# Mutating a nanobody against a Burkholderia isomerase

The starting design is a 124-residue nanobody modelled against helices and loops of Burkholderia 5-carboxymethyl-2-hydroxymuconate delta-isomerase.

Target: MPHLIIESTPRIARLIDFRSLTSTLHERLAAQGHALLAELKSRTYTAEQFLSGDDPTNEFIVVRLLLTKPRSEPVLHEMGRLIHDVVRDDVERIQPAFGWQCCVLVCDFSGAPYIKTVRDRTHAGTGASA

Starting binder: EVQLVESGGGVVQPGRSLRLSCAASGFTISKYRMHWVRQAPGKGLEWIGYIFDSDFTYYNPSLKSLVTISRDDSTNTLYLQMNSLRAEDTAIYYCAKGIPGDDNPINVGYFDYWGKGTLVTVSS

Predicted starting complex, target first:
């Protein structure tokens, strides 16, 4: 249900363990009651070309959180703040020598259609021989 | 058993500051939204704000510049700092525990545990 899209410039992307980052984001979001763990979907992209203003040496990482169920404004801020702080802390641990920004966009699509298919695997023990 | 016990209320002069405490037992306050709510004499409940997670705070816009909510996880204690108190700040002040997964957490009707309150009287 919630989708996380992480877009990063190359020097940040080279230094971040995105599997660990997205696992942490999923666990923290679920622990705060914002979503079921199984509903969270994340993917990461590295920008081939980028520019921050007019300075080609500044890097950035942007997370888009796409929501399909309604939430009040304070909950949207909680989610955005959580994501921001986890990502910021990951980049801080690298201690990069370059300038960088961490940005989070919370995108509320609760008024828009969301179409989804789920296929669970076959249940064991109910009719497996037939 | 979940308990919330407020303290630090009393009579205070206008323009002074006051810090209220809320001692929590039976649960870990950092895992839940923890709220302050007040009720002035003859008035309804007025939600003040909450703290959640490590240091996320969210305040009633009309009170945002006047109050600060903080928490000490080692003592499981919630605090409300109030500054430049005025007569209209006279009220019973409650701490309250939010419920997990609440998508409108400022609705006081959904808090599952409340303290008994502590009275603050701002008077010369």
């Amino acid at each position: 249900m919630p989708h996380l899209i992480i877009e990063s410039t190359p020097r940040i992307a080279r230094l971040i363990d995105f599997r660990s980052l997205t696992s942490t984001l999923h666990e923290r979001l679920a622990a705060q009651g914002h979503a079921l763990l199984a509903e969270l979907k994340s993917r990461t992209y590295t920008a081939e070309q980028f520019l921050s203003g007019d300075d080609p040496t500044n890097e950035f990482i942007v997370v888009r959180l796409l929501l399909t169920k309604p939430r009040s404004e304070p909950v949207l801020h909680e989610m955005g703040r959580l994501i921001h702080d986890v990502v910021r802390d990951d980049v801080e641990r690298i201690q990069p020598a370059f300038g960088w920004q961490c940005c989070v966009l919370v995108c509320d699509f609760s008024g828009a259609p969301y179409i989804k298919t789920v296929r669970d695997r076959t249940h064991a023990g109910t009719g497996a021989s037939a | 058993e979940v308990q919330l016990v407020e303290s630090g209320g009393g009579v205070v002069q206008p323009g002074r500051s006051l810090r209220l405490s809320c001692a929590a037992s039976g649960f870990t306050i950092s895992k839940y939204r923890m709220h302050w709510v007040r009720q002035a004499p003859g008035k309804g409940l007025e939600w003040i704000g909450y703290i959640f997670d490590s240091d996320f705070t969210y305040y009633n816009p009309s009170l945002k510049s006047l109050v600060t909510i903080s928490r000490d996880d080692s003592t499981n204690t919630l605090y409300l700092q109030m500054n430049s108190l005025r007569a209209e700040d006279t009220a019973i002040y409650y701490c309250a525990k939010g419920i997990p997964g609440d998508d409108n957490p400022i609705n006081v009707g959904y808090f599952d545990y409340w303290g008994k309150g502590t009275l603050v009287t701002v008077s010369s």

The binder's CDR2 loop lies along the target helix bearing P74, E78 and R81. CDR1 reaches target E78, while CDR3 meets the adjoining loop at target S72. All structures and binding outcomes here are predictions, with no experimental measurements behind them.

## Y50R + D103Q

Does Y50R + D103Q improve predicted binding over the starting design? No, it declines sharply.

Binder Y50 rests against target P74 and hydrogen-bonds to E78, while binder D103 makes backbone hydrogen bonds with target S72. The mutant has no reliable pose, and the effects of its mutations cannot be separated.

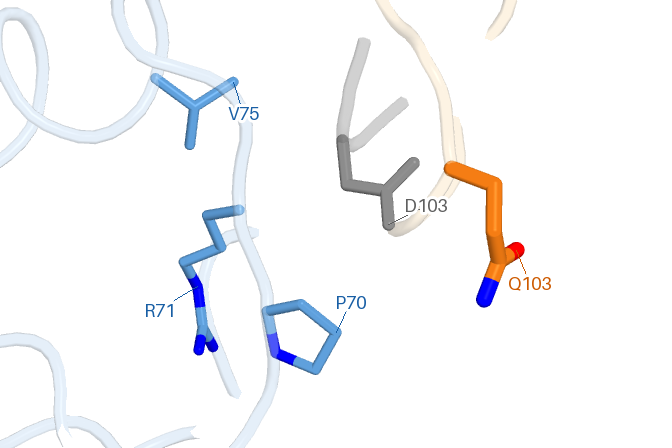
D103Q overlaid on the earlier pose near target P70, R71 and V75, with the old side chain gray, the new one orange and target residues blue. These views use one predicted model apiece and draw its polar contacts as dashes; the description keeps to bonds found in a majority of the models.

## D53G

Does D53G show enhanced predicted affinity over the starting design? No, it is greatly diminished.

In CDR2, D53 forms a salt bridge with target R28 and a hydrogen bond with Q32. Glycine removes the carboxylate, probably releasing this polar anchor.

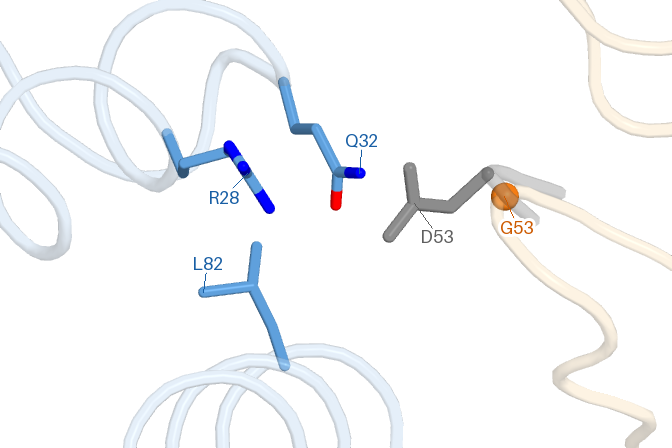
D53G beside target R28, Q32 and L82.

## Y58M

If only Y58M is changed, how does affinity compare with the start? It is predicted to be much lower.

Y58 in CDR2 leans on target P74. Aromatic rings stack well against proline, and flexible methionine may be a poor substitute for that flat face.

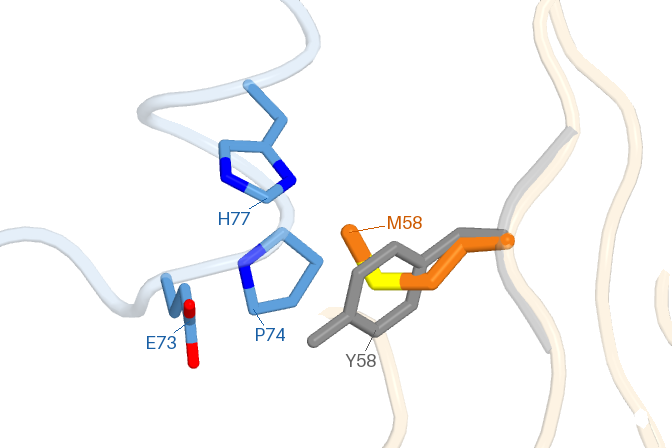
Y58M overlaid on the earlier pose near target E73, P74 and H77.

## Y58W

Up, down or flat: where does predicted binding go from the start after Y58W? Up, making this the best design so far.

Tryptophan keeps tyrosine's contact with target P74 and also reaches E73 and H77. Its larger ring system seems to cover more of the helix, and Y58W is carried forward.

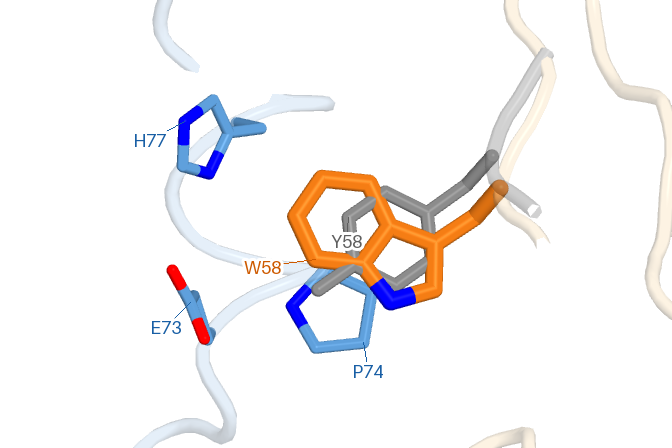
Y58W beside target E73, P74 and H77.

## Y50F

Added to the Y58W design, is Y50F affinity-enhancing, affinity-reducing or neutral? It is predicted to be strongly affinity-reducing.

Phenylalanine retains the ring that meets target P74 but lacks the hydroxyl to bond with E78. No dependable pose emerges, which suggests that this hydrogen bond matters.

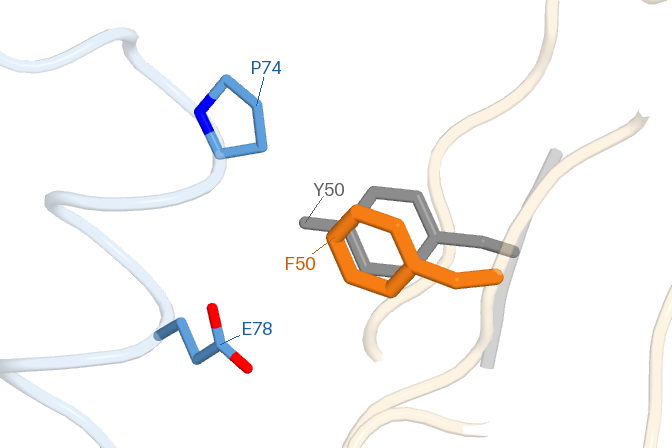
Y50F beside target P74 and E78.

## F52N + N104Q

Can F52N + N104Q be added to the Y58W design without losing binding? No, binding is expected to drop steeply.

F52 in CDR2 sits against target Q32 and E78, whereas N104 in CDR3 only grazes S72. Losing the ring is a plausible cause, though neither mutation is tested alone.

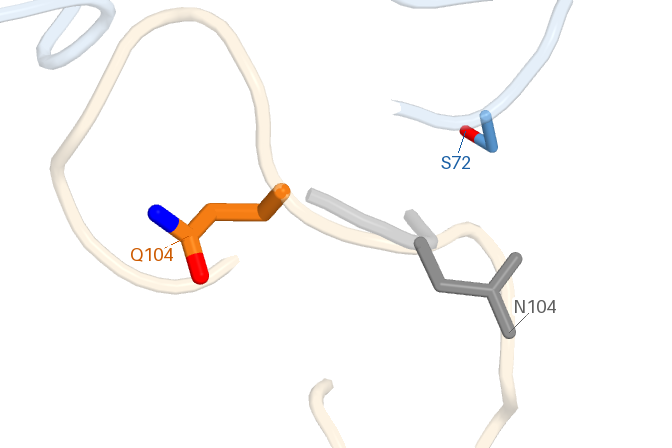
N104Q overlaid on the earlier pose near target S72.

## F52Y + P105N

Does F52Y + P105N improve on the best design so far? No, predicted binding declines sharply.

Tyrosine adds a hydroxyl to the ring beside target Q32 and E78. In CDR3, asparagine replaces a rigid proline nestled against target P74 and V75. Either added polarity or a looser loop could be responsible.

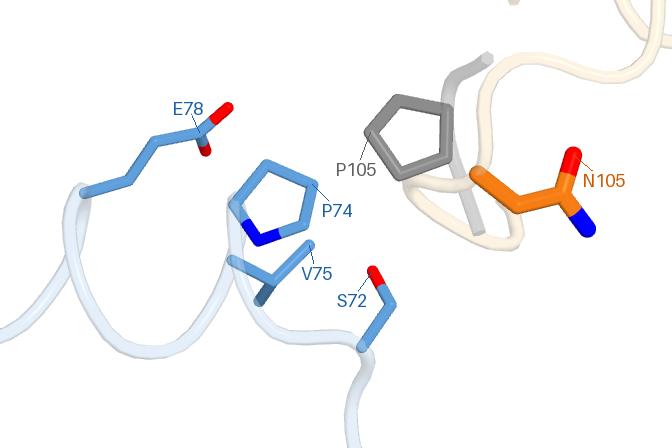
P105N overlaid on the earlier pose near target S72, P74, V75 and E78.

## F52W + F56H

Does F52W + F56H enhance affinity over the Y58W design? No, computed affinity is greatly diminished.

F56 in CDR2 lies across target H77, E78 and R81, and smaller, more polar histidine may cover them poorly. Tryptophan at binder position 52 could also crowd target Q32 and E78.

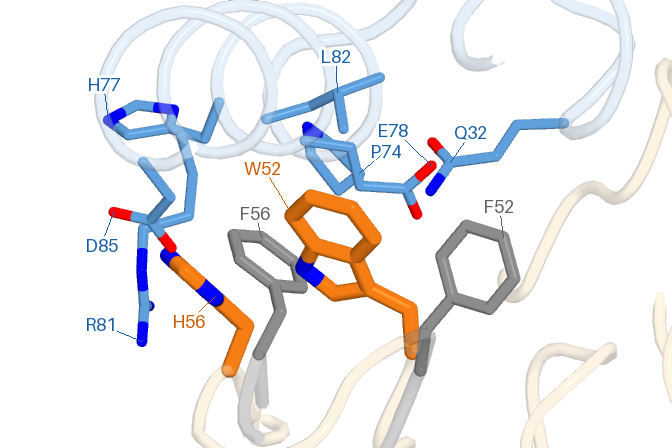
F52W + F56H overlaid on the earlier pose near target Q32, H77, E78 and R81.

## G101Y

If a mutant differs from the best design so far only by G101Y, how does its affinity compare? It is predicted to be far lower.

G101 in CDR3 just brushes target Q32 and G33. There may be no room for tyrosine, or the loop may need glycine's backbone freedom.

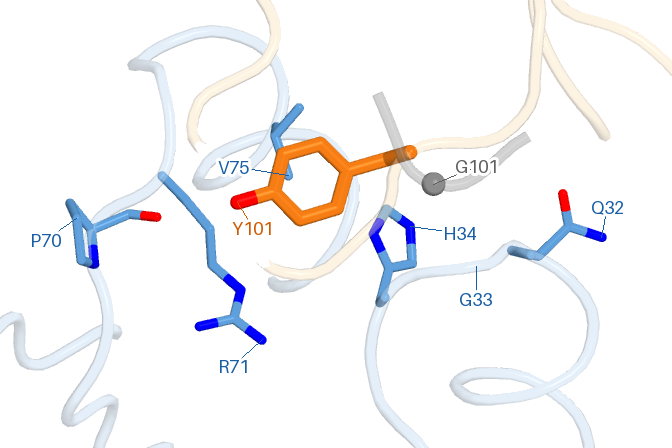
G101Y beside target Q32, G33, H34, P70, R71 and V75.

## F52M + D103E

Up, down or flat: how does F52M + D103E shift predicted binding from the Y58W design? Down.

Methionine still meets target Q32 and E78, and glutamate preserves the backbone bonds with target S72. These unchanged contacts do not explain the decline.

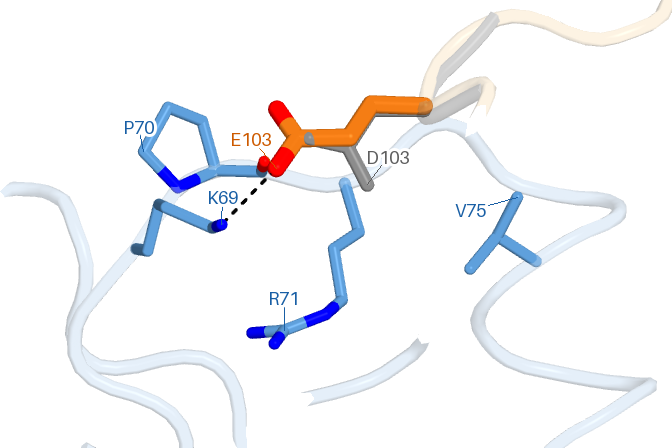
D103E beside target K69, P70, R71 and V75.

## N107D

Against the best design so far, is N107D affinity-enhancing, affinity-reducing or neutral? Strongly affinity-reducing, by prediction.

N107 in CDR3 has no lasting contact with the target, and the mutant cannot be placed reliably, so contacts offer no explanation. The new negative charge might disturb the loop.

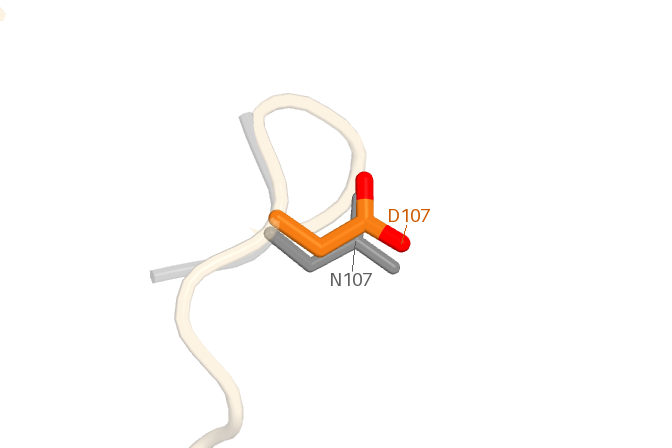
N107D overlaid on the earlier pose, with no target residue close enough to draw.

## P100L + I106T

Can P100L + I106T be added to the Y58W design without losing binding? Yes, binding is expected to improve, and both mutations join the best design so far.

Neither original CDR3 residue touches the target steadily. Now L100 rests on target Q32, T106 skims target P74, and binder D103 gains contact with target R71. Added packing or a resettled loop may help, but neither mutation can take sole credit.

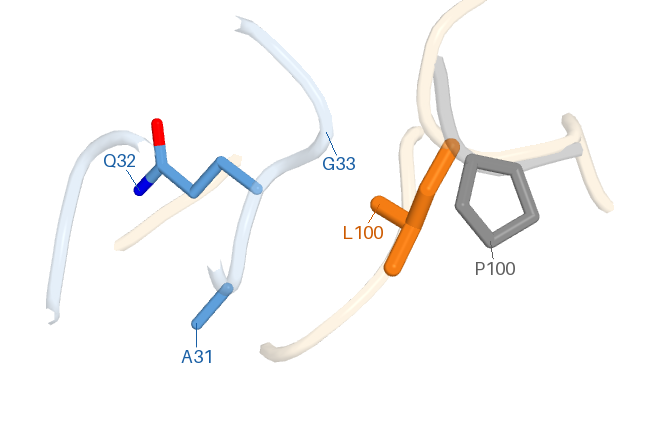
P100L beside target A31, Q32 and G33.

## R33Y

Does R33Y improve on the best design so far, Y58W + P100L + I106T? No, modelled binding declines steeply.

R33 in CDR1 lies against target E78 and forms a salt bridge with it. Tyrosine offers bulk but no positive charge, which likely accounts for the loss.

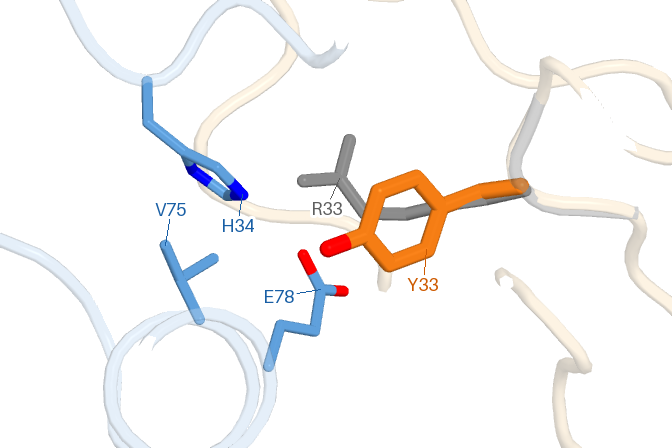
R33Y overlaid on the earlier pose near target H34, V75 and E78.

## W58K

Does W58K enhance affinity over the best design so far? No, predicted affinity is greatly diminished.

Lysine removes the broad ring covering target E73, P74 and H77. As with methionine, a flexible chain appears unable to replace an aromatic face here.

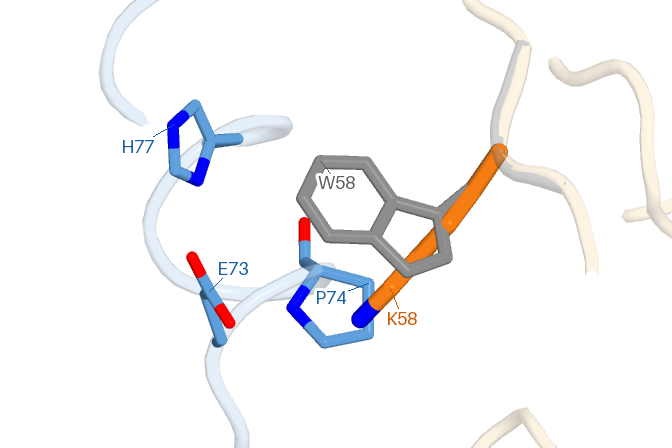
W58K overlaid on the earlier pose near target E73, P74 and H77.

## F56D + P105H

With only F56D + P105H added to the best design so far, how does affinity compare? It is computed to be much lower.

Aspartate replaces the ring on target H77, E78 and R81 with a charge that E78 may repel. Histidine may fit poorly where proline meets target P74 and V75. Either could drive the loss.

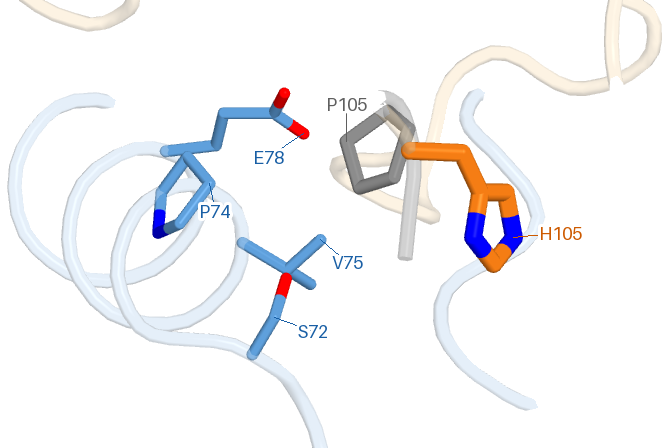
P105H overlaid on the earlier pose near target S72, P74, V75 and E78.

## The final design and what the target wants

The best design overall is Y58W + P100L + I106T, predicted to bind far better than the start. Its interface is modelled with moderate confidence and includes a salt bridge from binder D103 to target K69.

Final binder: EVQLVESGGGVVQPGRSLRLSCAASGFTISKYRMHWVRQAPGKGLEWIGYIFDSDFTWYNPSLKSLVTISRDDSTNTLYLQMNSLRAEDTAIYYCAKGILGDDNPTNVGYFDYWGKGTLVTVSS

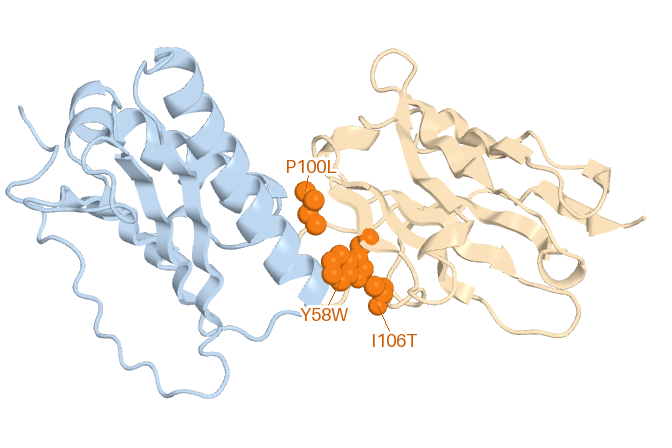
The final complex, with the target pale blue, the binder pale orange and the side chains changed from the start as orange spheres.

The predictions favor surrounding target E78 with a positive charge from binder R33 and a hydroxyl from Y50. Acidic binder residues D53 and D55 pair with target R28 and R81, although D55 is untested. Binder position 58 does best with a broad aromatic ring over target P74, with tryptophan ahead of tyrosine.

Evidence from paired mutations is less direct, but favors keeping the binder's phenylalanines at 52 and 56, aspartate at 103 and proline at 105, and combining leucine at 100 with threonine at 106.

In the binder, the predictions argue against removing the polar anchors at 33, 50 and 53, putting flexible chains at 58, adding bulk at 101 or placing a negative charge at 107.